# Nanobody mutations at the helical surface of an ArsR family regulator

The nanobody covered a largely helical surface of its target, a bacterial ArsR family transcriptional regulator, where nonpolar side chains from both ends of the chain lay beside charged ones. All structures and outcomes below were predictions drawn from modelled interfaces, and none was measured.

Target sequence: MQDVDILKAFANDRRLMILEWLKQPREHFPPQVDGDLVEDGVCAVLIAEKLGITPATLSEHMRILVQAELVHGKRIKQWIFYRRNEERVAGLKQGLFASL

Starting nanobody: EVQLVESGGRLVRTGGSLRLSCAASGSISSLAITGWFRQAPGKEREVVALIRLGRGKTWHADFVKGRFTISRDNAKNTVYLQMNSLKPEDTAVYYCAAVTGDDDTIYWGQGTQVTVSS

Backbone model:
Amino acid sequence: MQDVDILKAFANDRRLMILEWLKQPREHFPPQVDGDLVEDGVCAVLIAEKLGITPATLSEHMRILVQAELVHGKRIKQWIFYRRNEERVAGLKQGLFASL
Amino acid sequence: EVQLVESGGRLVRTGGSLRLSCAASGSISSLAITGWFRQAPGKEREVVALIRLGRGKTWHADFVKGRFTISRDNAKNTVYLQMNSLKPEDTAVYYCAAVTGDDDTIYWGQGTQVTVSS
Repeated sequence: MQDVDILKAFANDRRLMILEWLKQPREHFPPQVDGDLVEDGVCAVLIAEKLGITPATLSEHMRILVQAELVHGKRIKQWIFYRRNEERVAGLKQGLFASL
Repeated sequence: EVQLVESGGRLVRTGGSLRLSCAASGSISSLAITGWFRQAPGKEREVVALIRLGRGKTWHADFVKGRFTISRDNAKNTVYLQMNSLKPEDTAVYYCAAVTGDDDTIYWGQGTQVTVSS
């Protein structure tokens, strides 16, 4: 993972909001029918609805976050779920995420 | 299109100080984050310092903390890197980079050579 990928991930306020929500998904999203909010992640549909954006626009944001290895995507049936990569976030260059 | 122009790189002695400048021009309203990277011969390019333009928050790599400071002048659309207590290992080409918040395009300056002699 390149320092540039991290720079891109942090360049958009919506992506920073997503990362904050995924830190404590039960605080920000309703219970899901498929997939556990913490173990499997938050369904892309719920994230797009909370941001008020289209599924296509959300997919671009999530692609950037996945490329930076800050989130994992998991497919269950026809749906994709995203959870924060806590090991990766903890392993970021000291203070980078908290400072920006 | 955004253009980034670095200036200020030169030869300095160990312990010296230097200020680099990065002036931005063009379609700059969508720039979200700007920073300084450096690349020494035979090494990978590495991030030195970052600043979020809208919020003014800054970050510095551990290897430069206490010695380098990133800052900006809003009126001039210019980002600076103040470099103090320079060491031979700081010798590198220093690059300015900026990322848009809209489409995540990365712009790079041409680089400016900093050489620290013993």

Numbering ran sequentially along each chain, without an antibody scheme. Initially, the binder's CDR1 lay against target Leu7 and Ala11, CDR2 reached target Asp13 and Leu96, and CDR3 followed the target from Val4 to Arg15. Each step mutated the current lead, meaning the best binder so far.

## Step 1

R55L, K57N, T58A and G101V were made together. Binder Arg55 had formed a salt bridge with target Asp13, and Gly101 a backbone hydrogen bond to target Asn12. In a word, the prediction was worse. No reliable pose emerged, so contacts could not explain the result.

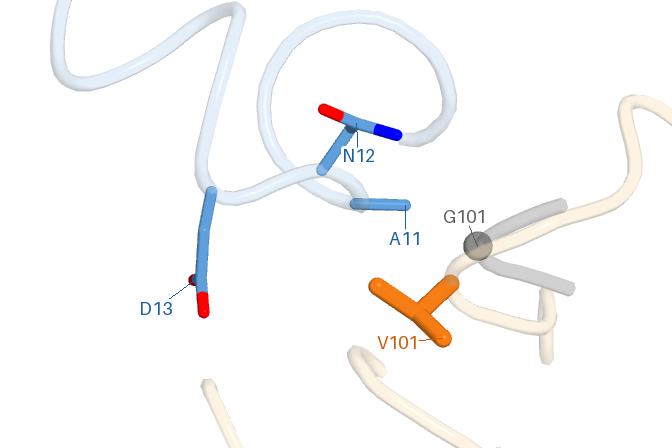
G101V near target Ala11, Asn12 and Asp13, with the old residue gray, the new one orange and the target's residues blue. Each close-up shows one of several predicted models, with close polar atoms joined by dashes; the text follows the consensus of the predictions, so the two can differ.

## Step 2

R52W, T100I and D104V replaced two salt-bridging residues: Arg52 had paired with target Asp13, and Asp104 with target Arg15. When these mutations were introduced, the predicted complex was weaker. Its geometry was uncertain, although lost charge pairing was a plausible cause.

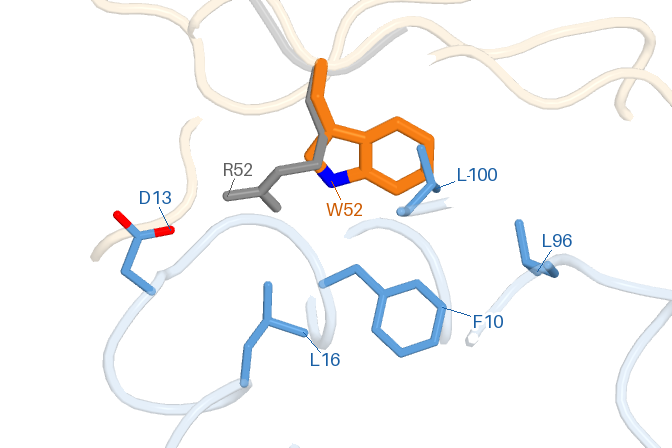
R52W laid onto the earlier pose, near target Phe10, Asp13 and Leu16.

## Step 3

T58I, W59Y, D104N and I106P altered contacts with target Leu96 (from Trp59), Arg15 (from Asp104), and Val4 and Lys8 (from Ile106). The set was predicted to be detrimental relative to the current lead. The binder could not be placed confidently; proline may have distorted CDR3, and asparagine lacked aspartate's charge.

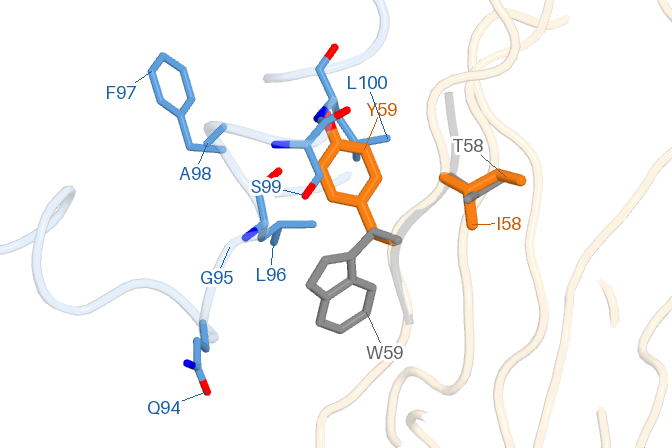
W59Y and T58I laid onto the earlier pose, beside target Gln94 to Leu100.

## Step 4

R52L, R55K and G101V changed both arginines paired with target Asp13 and the glycine bonded to target Asn12. The computed verdict was worse, with no dependable pose. G101V had also appeared in step 1, but neither step isolated it.

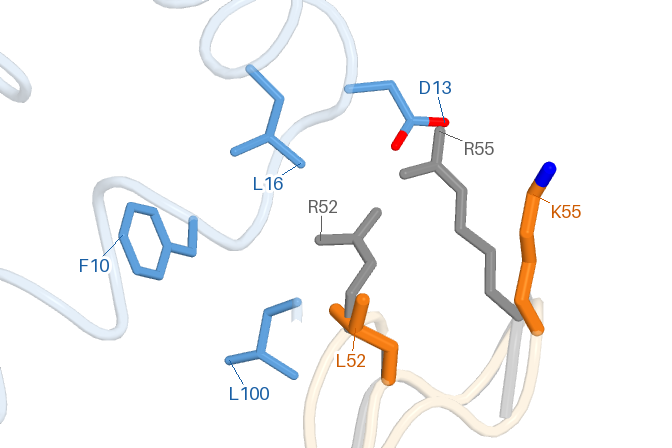
R52L and R55K laid onto the earlier pose, near target Phe10 and Asp13.

## Step 5

A32T, L50H and W59F changed residues resting on target Ala11, Leu7 and Leu96, respectively. With these in place, the modelled complex was weaker. The pose was unresolved, but polar histidine may have been a poor partner for target Leu7.

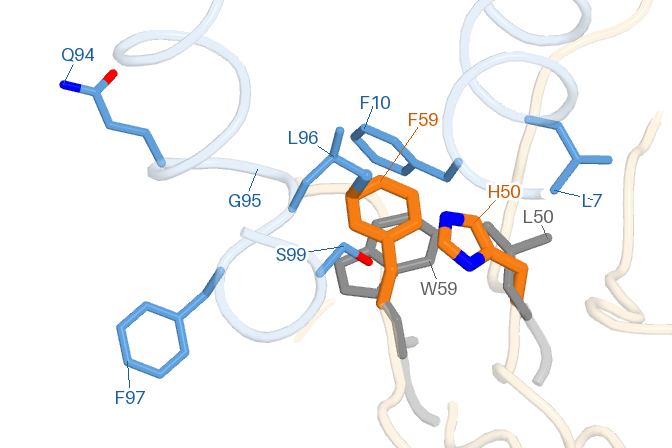
W59F and L50H near target Leu7, Phe10 and Leu96.

## Step 6

I33D, R55H, W59L and I106V altered contacts with target Leu7 and Ala11 (from Ile33), Asp13 (from Arg55), Leu96 (from Trp59), and Val4 and Lys8 (from Ile106). The set was predicted to be roughly neutral, and the starting design remained the current lead.

In a shifted pose, Asp33 hydrogen-bonded to the backbone of target Ala11, and His55 to target Asp13. Binder Leu59 met target Phe10, Leu92 and Leu100, while Val106 lost target Lys8. Gains and losses may have cancelled.

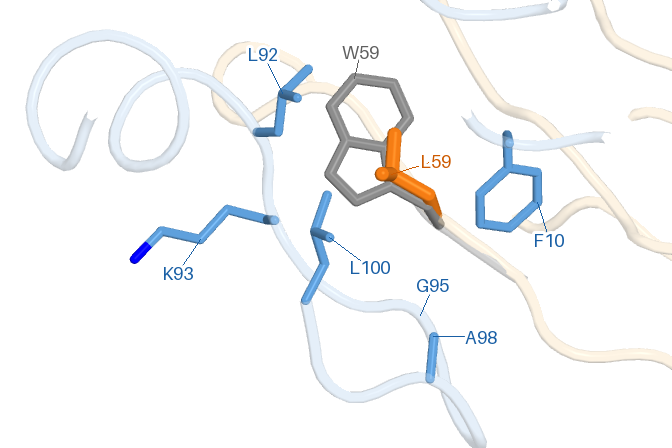
W59L near target Phe10, Leu92 and Leu100, with the old binder laid onto the new pose.

## Step 7

G54K, K57I, T58A and I106V followed. Binder Gly54 and Thr58 had lacked stable contacts, Lys57 had grazed target Ser99, and Ile106 had rested on target Val4 and Lys8. In short, the prediction was far better, and this became the current lead.

Binder Ile57 settled against target Ser99, Val106 kept both partners, and framework Arg45 gained a salt bridge with target Asp3. Positions 54 and 58 stayed unengaged. The added packing and charge pair probably helped, though no single mutation could be credited.

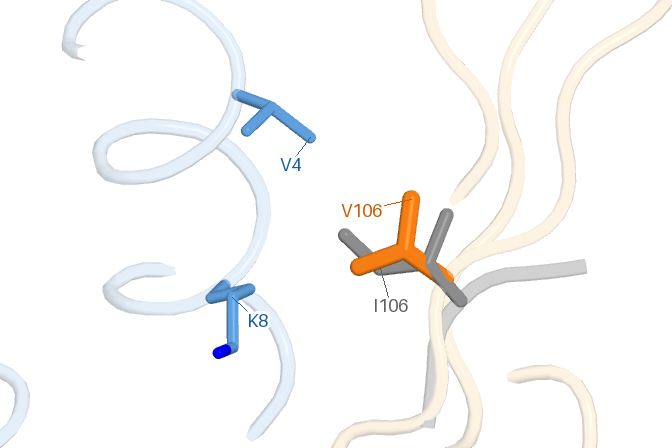
I106V beside target Val4 and Lys8.

## Step 8

I33V, R52L and D103T were combined. In the current lead, Ile33 touched target Leu7, Phe10 and Ala11, Arg52 engaged target Asp13 and Leu16, and binder Asp103 had no regular partner. On mutation, the predicted complex was tighter, and all three were carried forward.

Binder Leu52 now lay against target Phe10 and Leu96, Val33 retained target Leu7 and Ala11, and Lys65 gained a hydrogen bond to target Gln94. Burying leucine among nonpolar groups may have outweighed the lost salt bridge, especially as Arg55 still paired with target Asp13. In step 4, R52L had come with different companions.

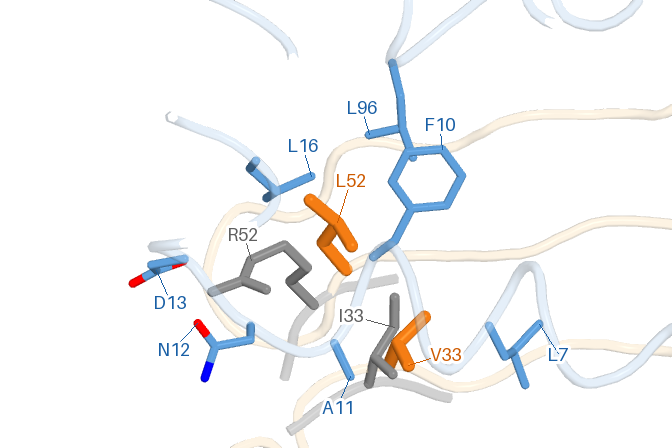
R52L and I33V near target Leu7, Phe10, Ala11 and Leu96.

## Step 9

V33T, G35D, L52W and A58V affected the nonpolar contacts: Val33 and, marginally, Gly35 had touched target Leu7, while Leu52 had met target Phe10. The set was expected to be strongly detrimental to binding. No credible pose resulted; buried polar groups or crowding by tryptophan were possible causes.

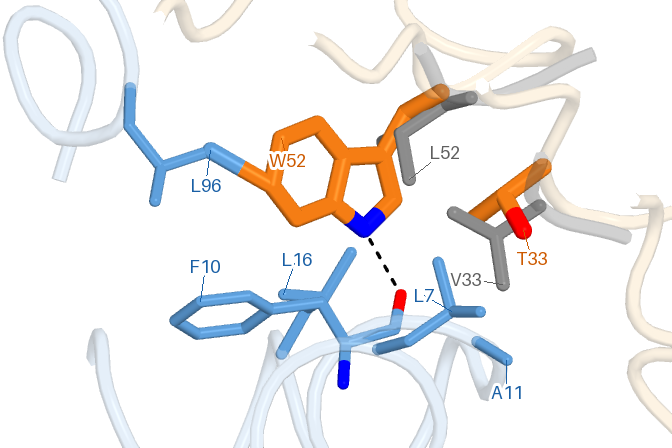
L52W and V33T near target Leu7, Phe10 and Leu96.

## Step 10

L52T, I57G and V99Y replaced two partners of target Leu96 and the valine covering target Leu7, Lys8 and Ala11. Put briefly, the prediction was far worse. Placement was uncertain, but the smaller residues may have surrendered packing while tyrosine crowded the target helix.

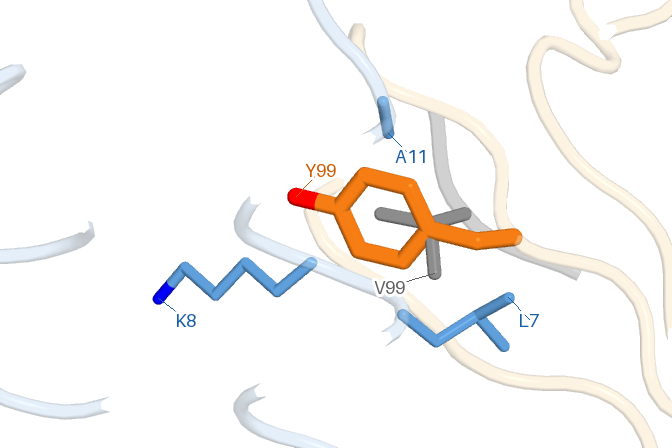
V99Y beside target Leu7, Lys8 and Ala11.

## Step 11

V33Y, L52F and W59V changed the residues against target Leu7, Phe10 and Leu92, respectively. Once they were introduced, the computed complex was much weaker and lacked a trustworthy pose. The new rings may have been too large, and valine could not reproduce a tryptophan side-chain hydrogen bond.

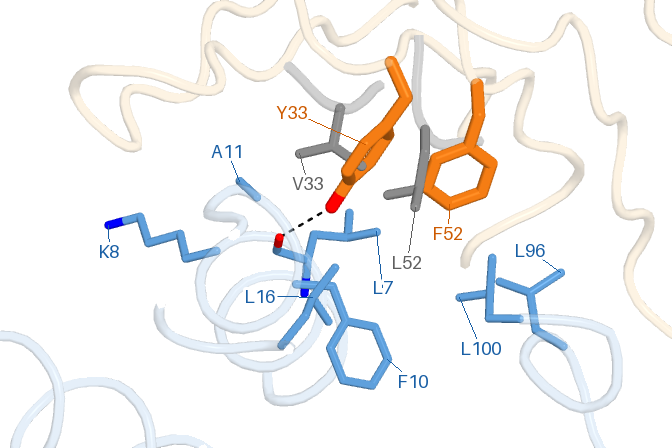
V33Y and L52F near target Leu7, Phe10 and Ala11.

## Step 12

T34V, R55T and T100D replaced the arginine paired with target Asp13 and two threonines that skimmed target Leu7 and Ala11. The set was predicted to be about neutral and was not kept. Binder Thr55 and Asp100 made no lasting contact, so the salt bridge either mattered little here or its loss was offset.

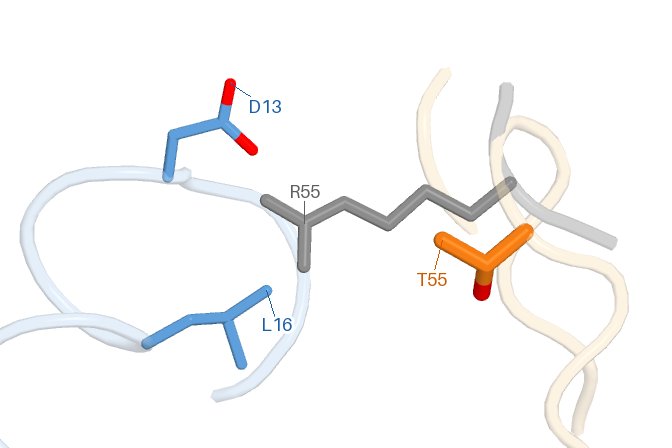
R55T near target Asp13 and Leu16.

## Step 13

S30G, R55S, I57L and T103D changed two unengaged positions, along with Arg55, paired with target Asp13, and Ile57, resting on target Leu96. In a word, the modelled outcome was worse. None of the new residues held a contact, and the losses at 55 and 57 probably outweighed a new one between Val33 and target Phe10.

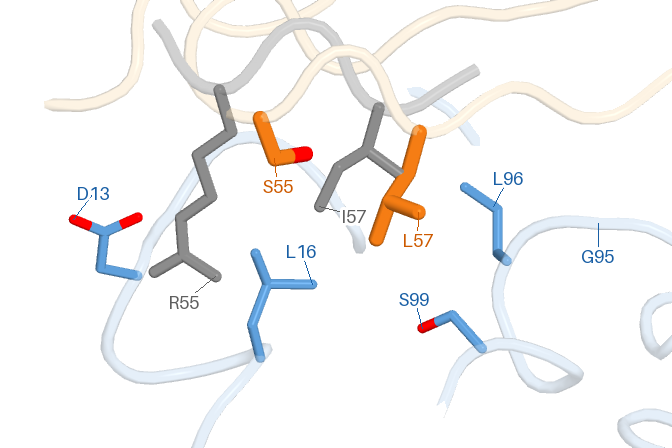
I57L and R55S near target Asp13 and Leu96.

## Step 14

A32G, T34V and T100D came next. Binder Ala32 had rested on target Ala11, while both threonines only brushed the target. With these mutations, the predicted complex was tighter, and it became the current lead.

The new residues scarcely reached the target. However, binder Leu52 and Arg55 gained packing against target Leu16, and Arg55 added a salt bridge to target Glu20, while Lys65 lost target Gln94. The benefit seemed indirect. Step 12 had shared T34V and T100D, so the difference could reflect Gly32, the retained Arg55, or both.

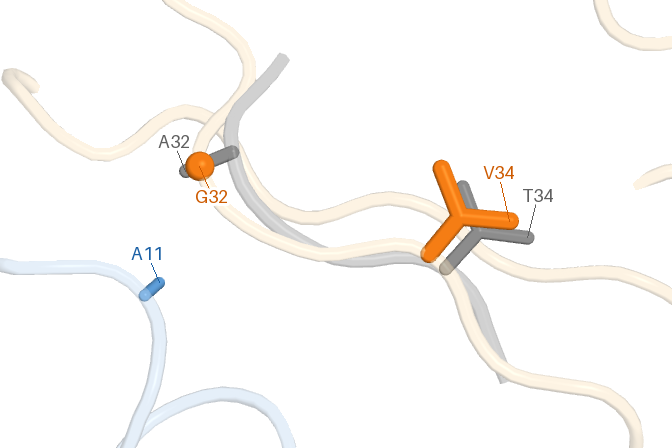
A32G and T34V with target Ala11.

## Step 15

V34T, R55S and I57L were applied. Binder Val34 had grazed target Leu7, Arg55 had bridged target Asp13 and Glu20, and Ile57 had touched target Leu96. The set was computed to be roughly neutral, leaving the current lead unchanged. Binder Ser55 was unengaged and Leu57 met target Ser99, but Lys54 now paired with target Asp13, perhaps standing in for the arginine.

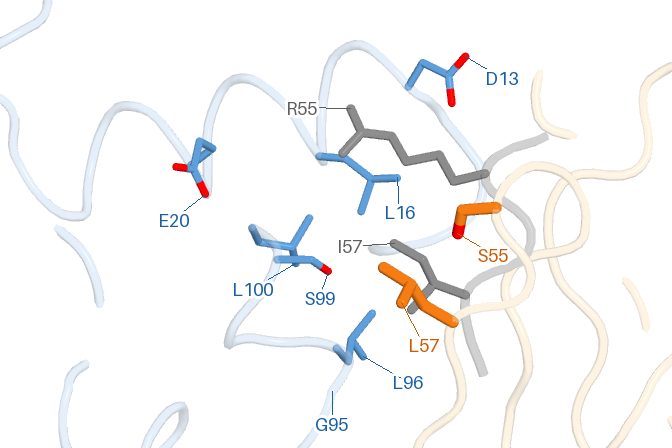
R55S and I57L near target Asp13, Glu20, Leu96 and Ser99.

## Step 16

G32P, L52F, I57Y and G101A replaced glycines beside target Ala11 and Asn12 and two aliphatic residues on target Leu96. In sum, the prediction was far worse. No pose was convincing; stiffer loops or oversized rings could have been responsible.

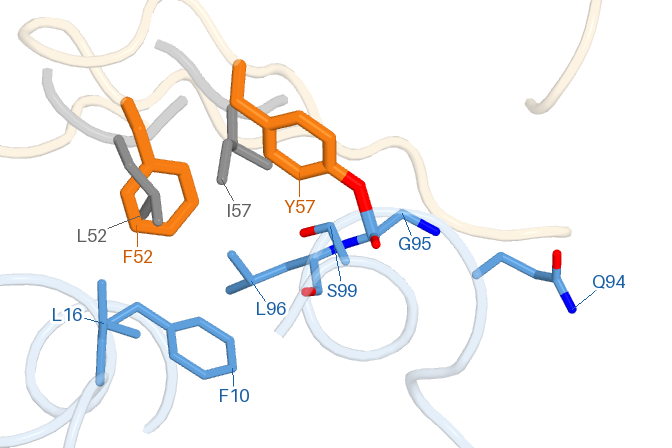
L52F and I57Y near target Phe10, Leu16 and Leu96.

## Step 17

V34T, K54S and R55S replaced a marginal valine, an unengaged lysine and the arginine bridging target Asp13 and Glu20. When they were introduced, the modelled complex was weaker. Binder Ser54 only grazed target Asp13, Ser55 held no contact, and Leu52 lost target Leu16. Unlike in step 15, neither position retained a positive charge, which plausibly explained the decline.

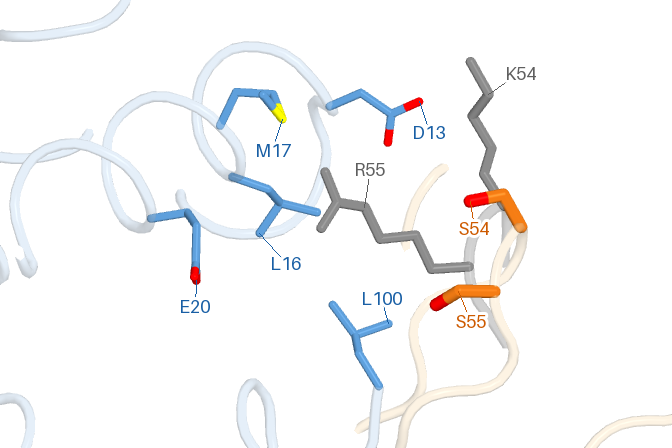
R55S and K54S near target Asp13, Leu16 and Glu20.

## Step 18

V34F, G35V, R55M and V99Y enlarged three residues at or near target Leu7 and removed the charge facing target Asp13 and Glu20. The set was predicted to be strongly detrimental. Without a reliable pose, crowding and lost salt bridges remained conjectures.

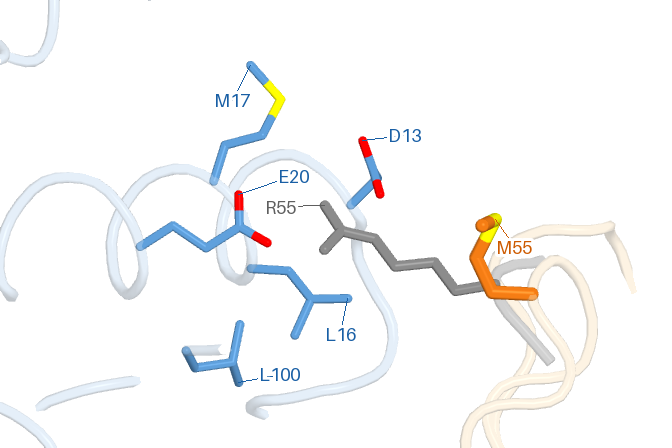
R55M laid onto the earlier pose, near target Asp13, Leu16 and Glu20.

## Step 19

G32I, G35Y and D104E changed glycines skimming target Ala11 and Leu7 and the aspartate contacting target Arg15 and Ile64. The computed verdict was far worse, and the pose was indeterminate. Glutamate preserved the charge, so added bulk seemed the likelier cause.

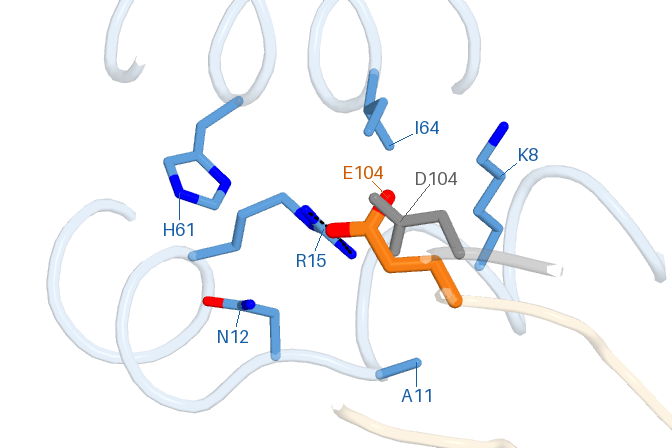
D104E near target Arg15 and Ile64.

## The resulting design and the target's preferences

The best design came from step 14 and carried A32G, I33V, T34V, R52L, G54K, K57I, T58A, T100D, D103T and I106V. Its predicted binding was far better than that of the start, with moderate confidence in the interface.

Final nanobody: EVQLVESGGRLVRTGGSLRLSCAASGSISSLGVVGWFRQAPGKEREVVALILLKRGIAWHADFVKGRFTISRDNAKNTVYLQMNSLKPEDTAVYYCAAVDGDTDTVYWGQGTQVTVSS

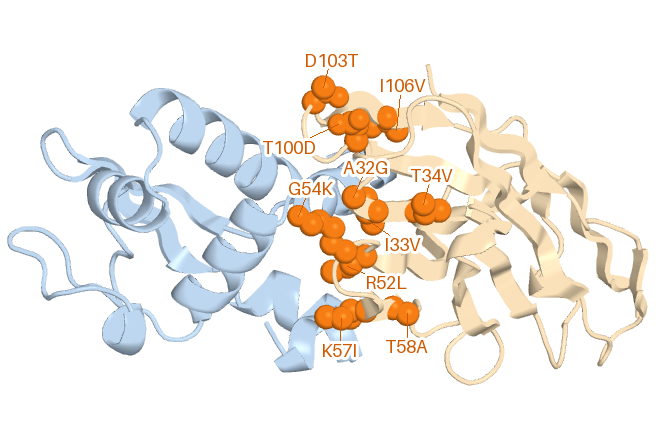
The whole final complex, with the target pale blue, the binder pale orange and side chains differing from the start as orange spheres.

The predictions favored a core of moderately sized aliphatic side chains: binder Val33, Leu50 and Val99 around target Leu7, Leu52 among target Phe10, Leu16 and Leu96, and Val106 on target Val4 and Lys8. Binder Phe37 and Trp108 also covered target Val4, while binder Ile57 and Trp59 covered target Leu96.

Around this core they favored complementary charges, with Arg45 facing target Asp3, Asp104 facing target Arg15, and Arg55 facing target Asp13 and Glu20. Binder Lys54 appeared to substitute for Arg55 in only one variant.

Combinations to avoid included those that put aromatic residues at binder positions 33, 52 or 99, enlarged the glycines at 32, 35 or 101, or removed the positive charge from both 54 and 55. Because mutations always came in groups, each of these preferences remained an inference.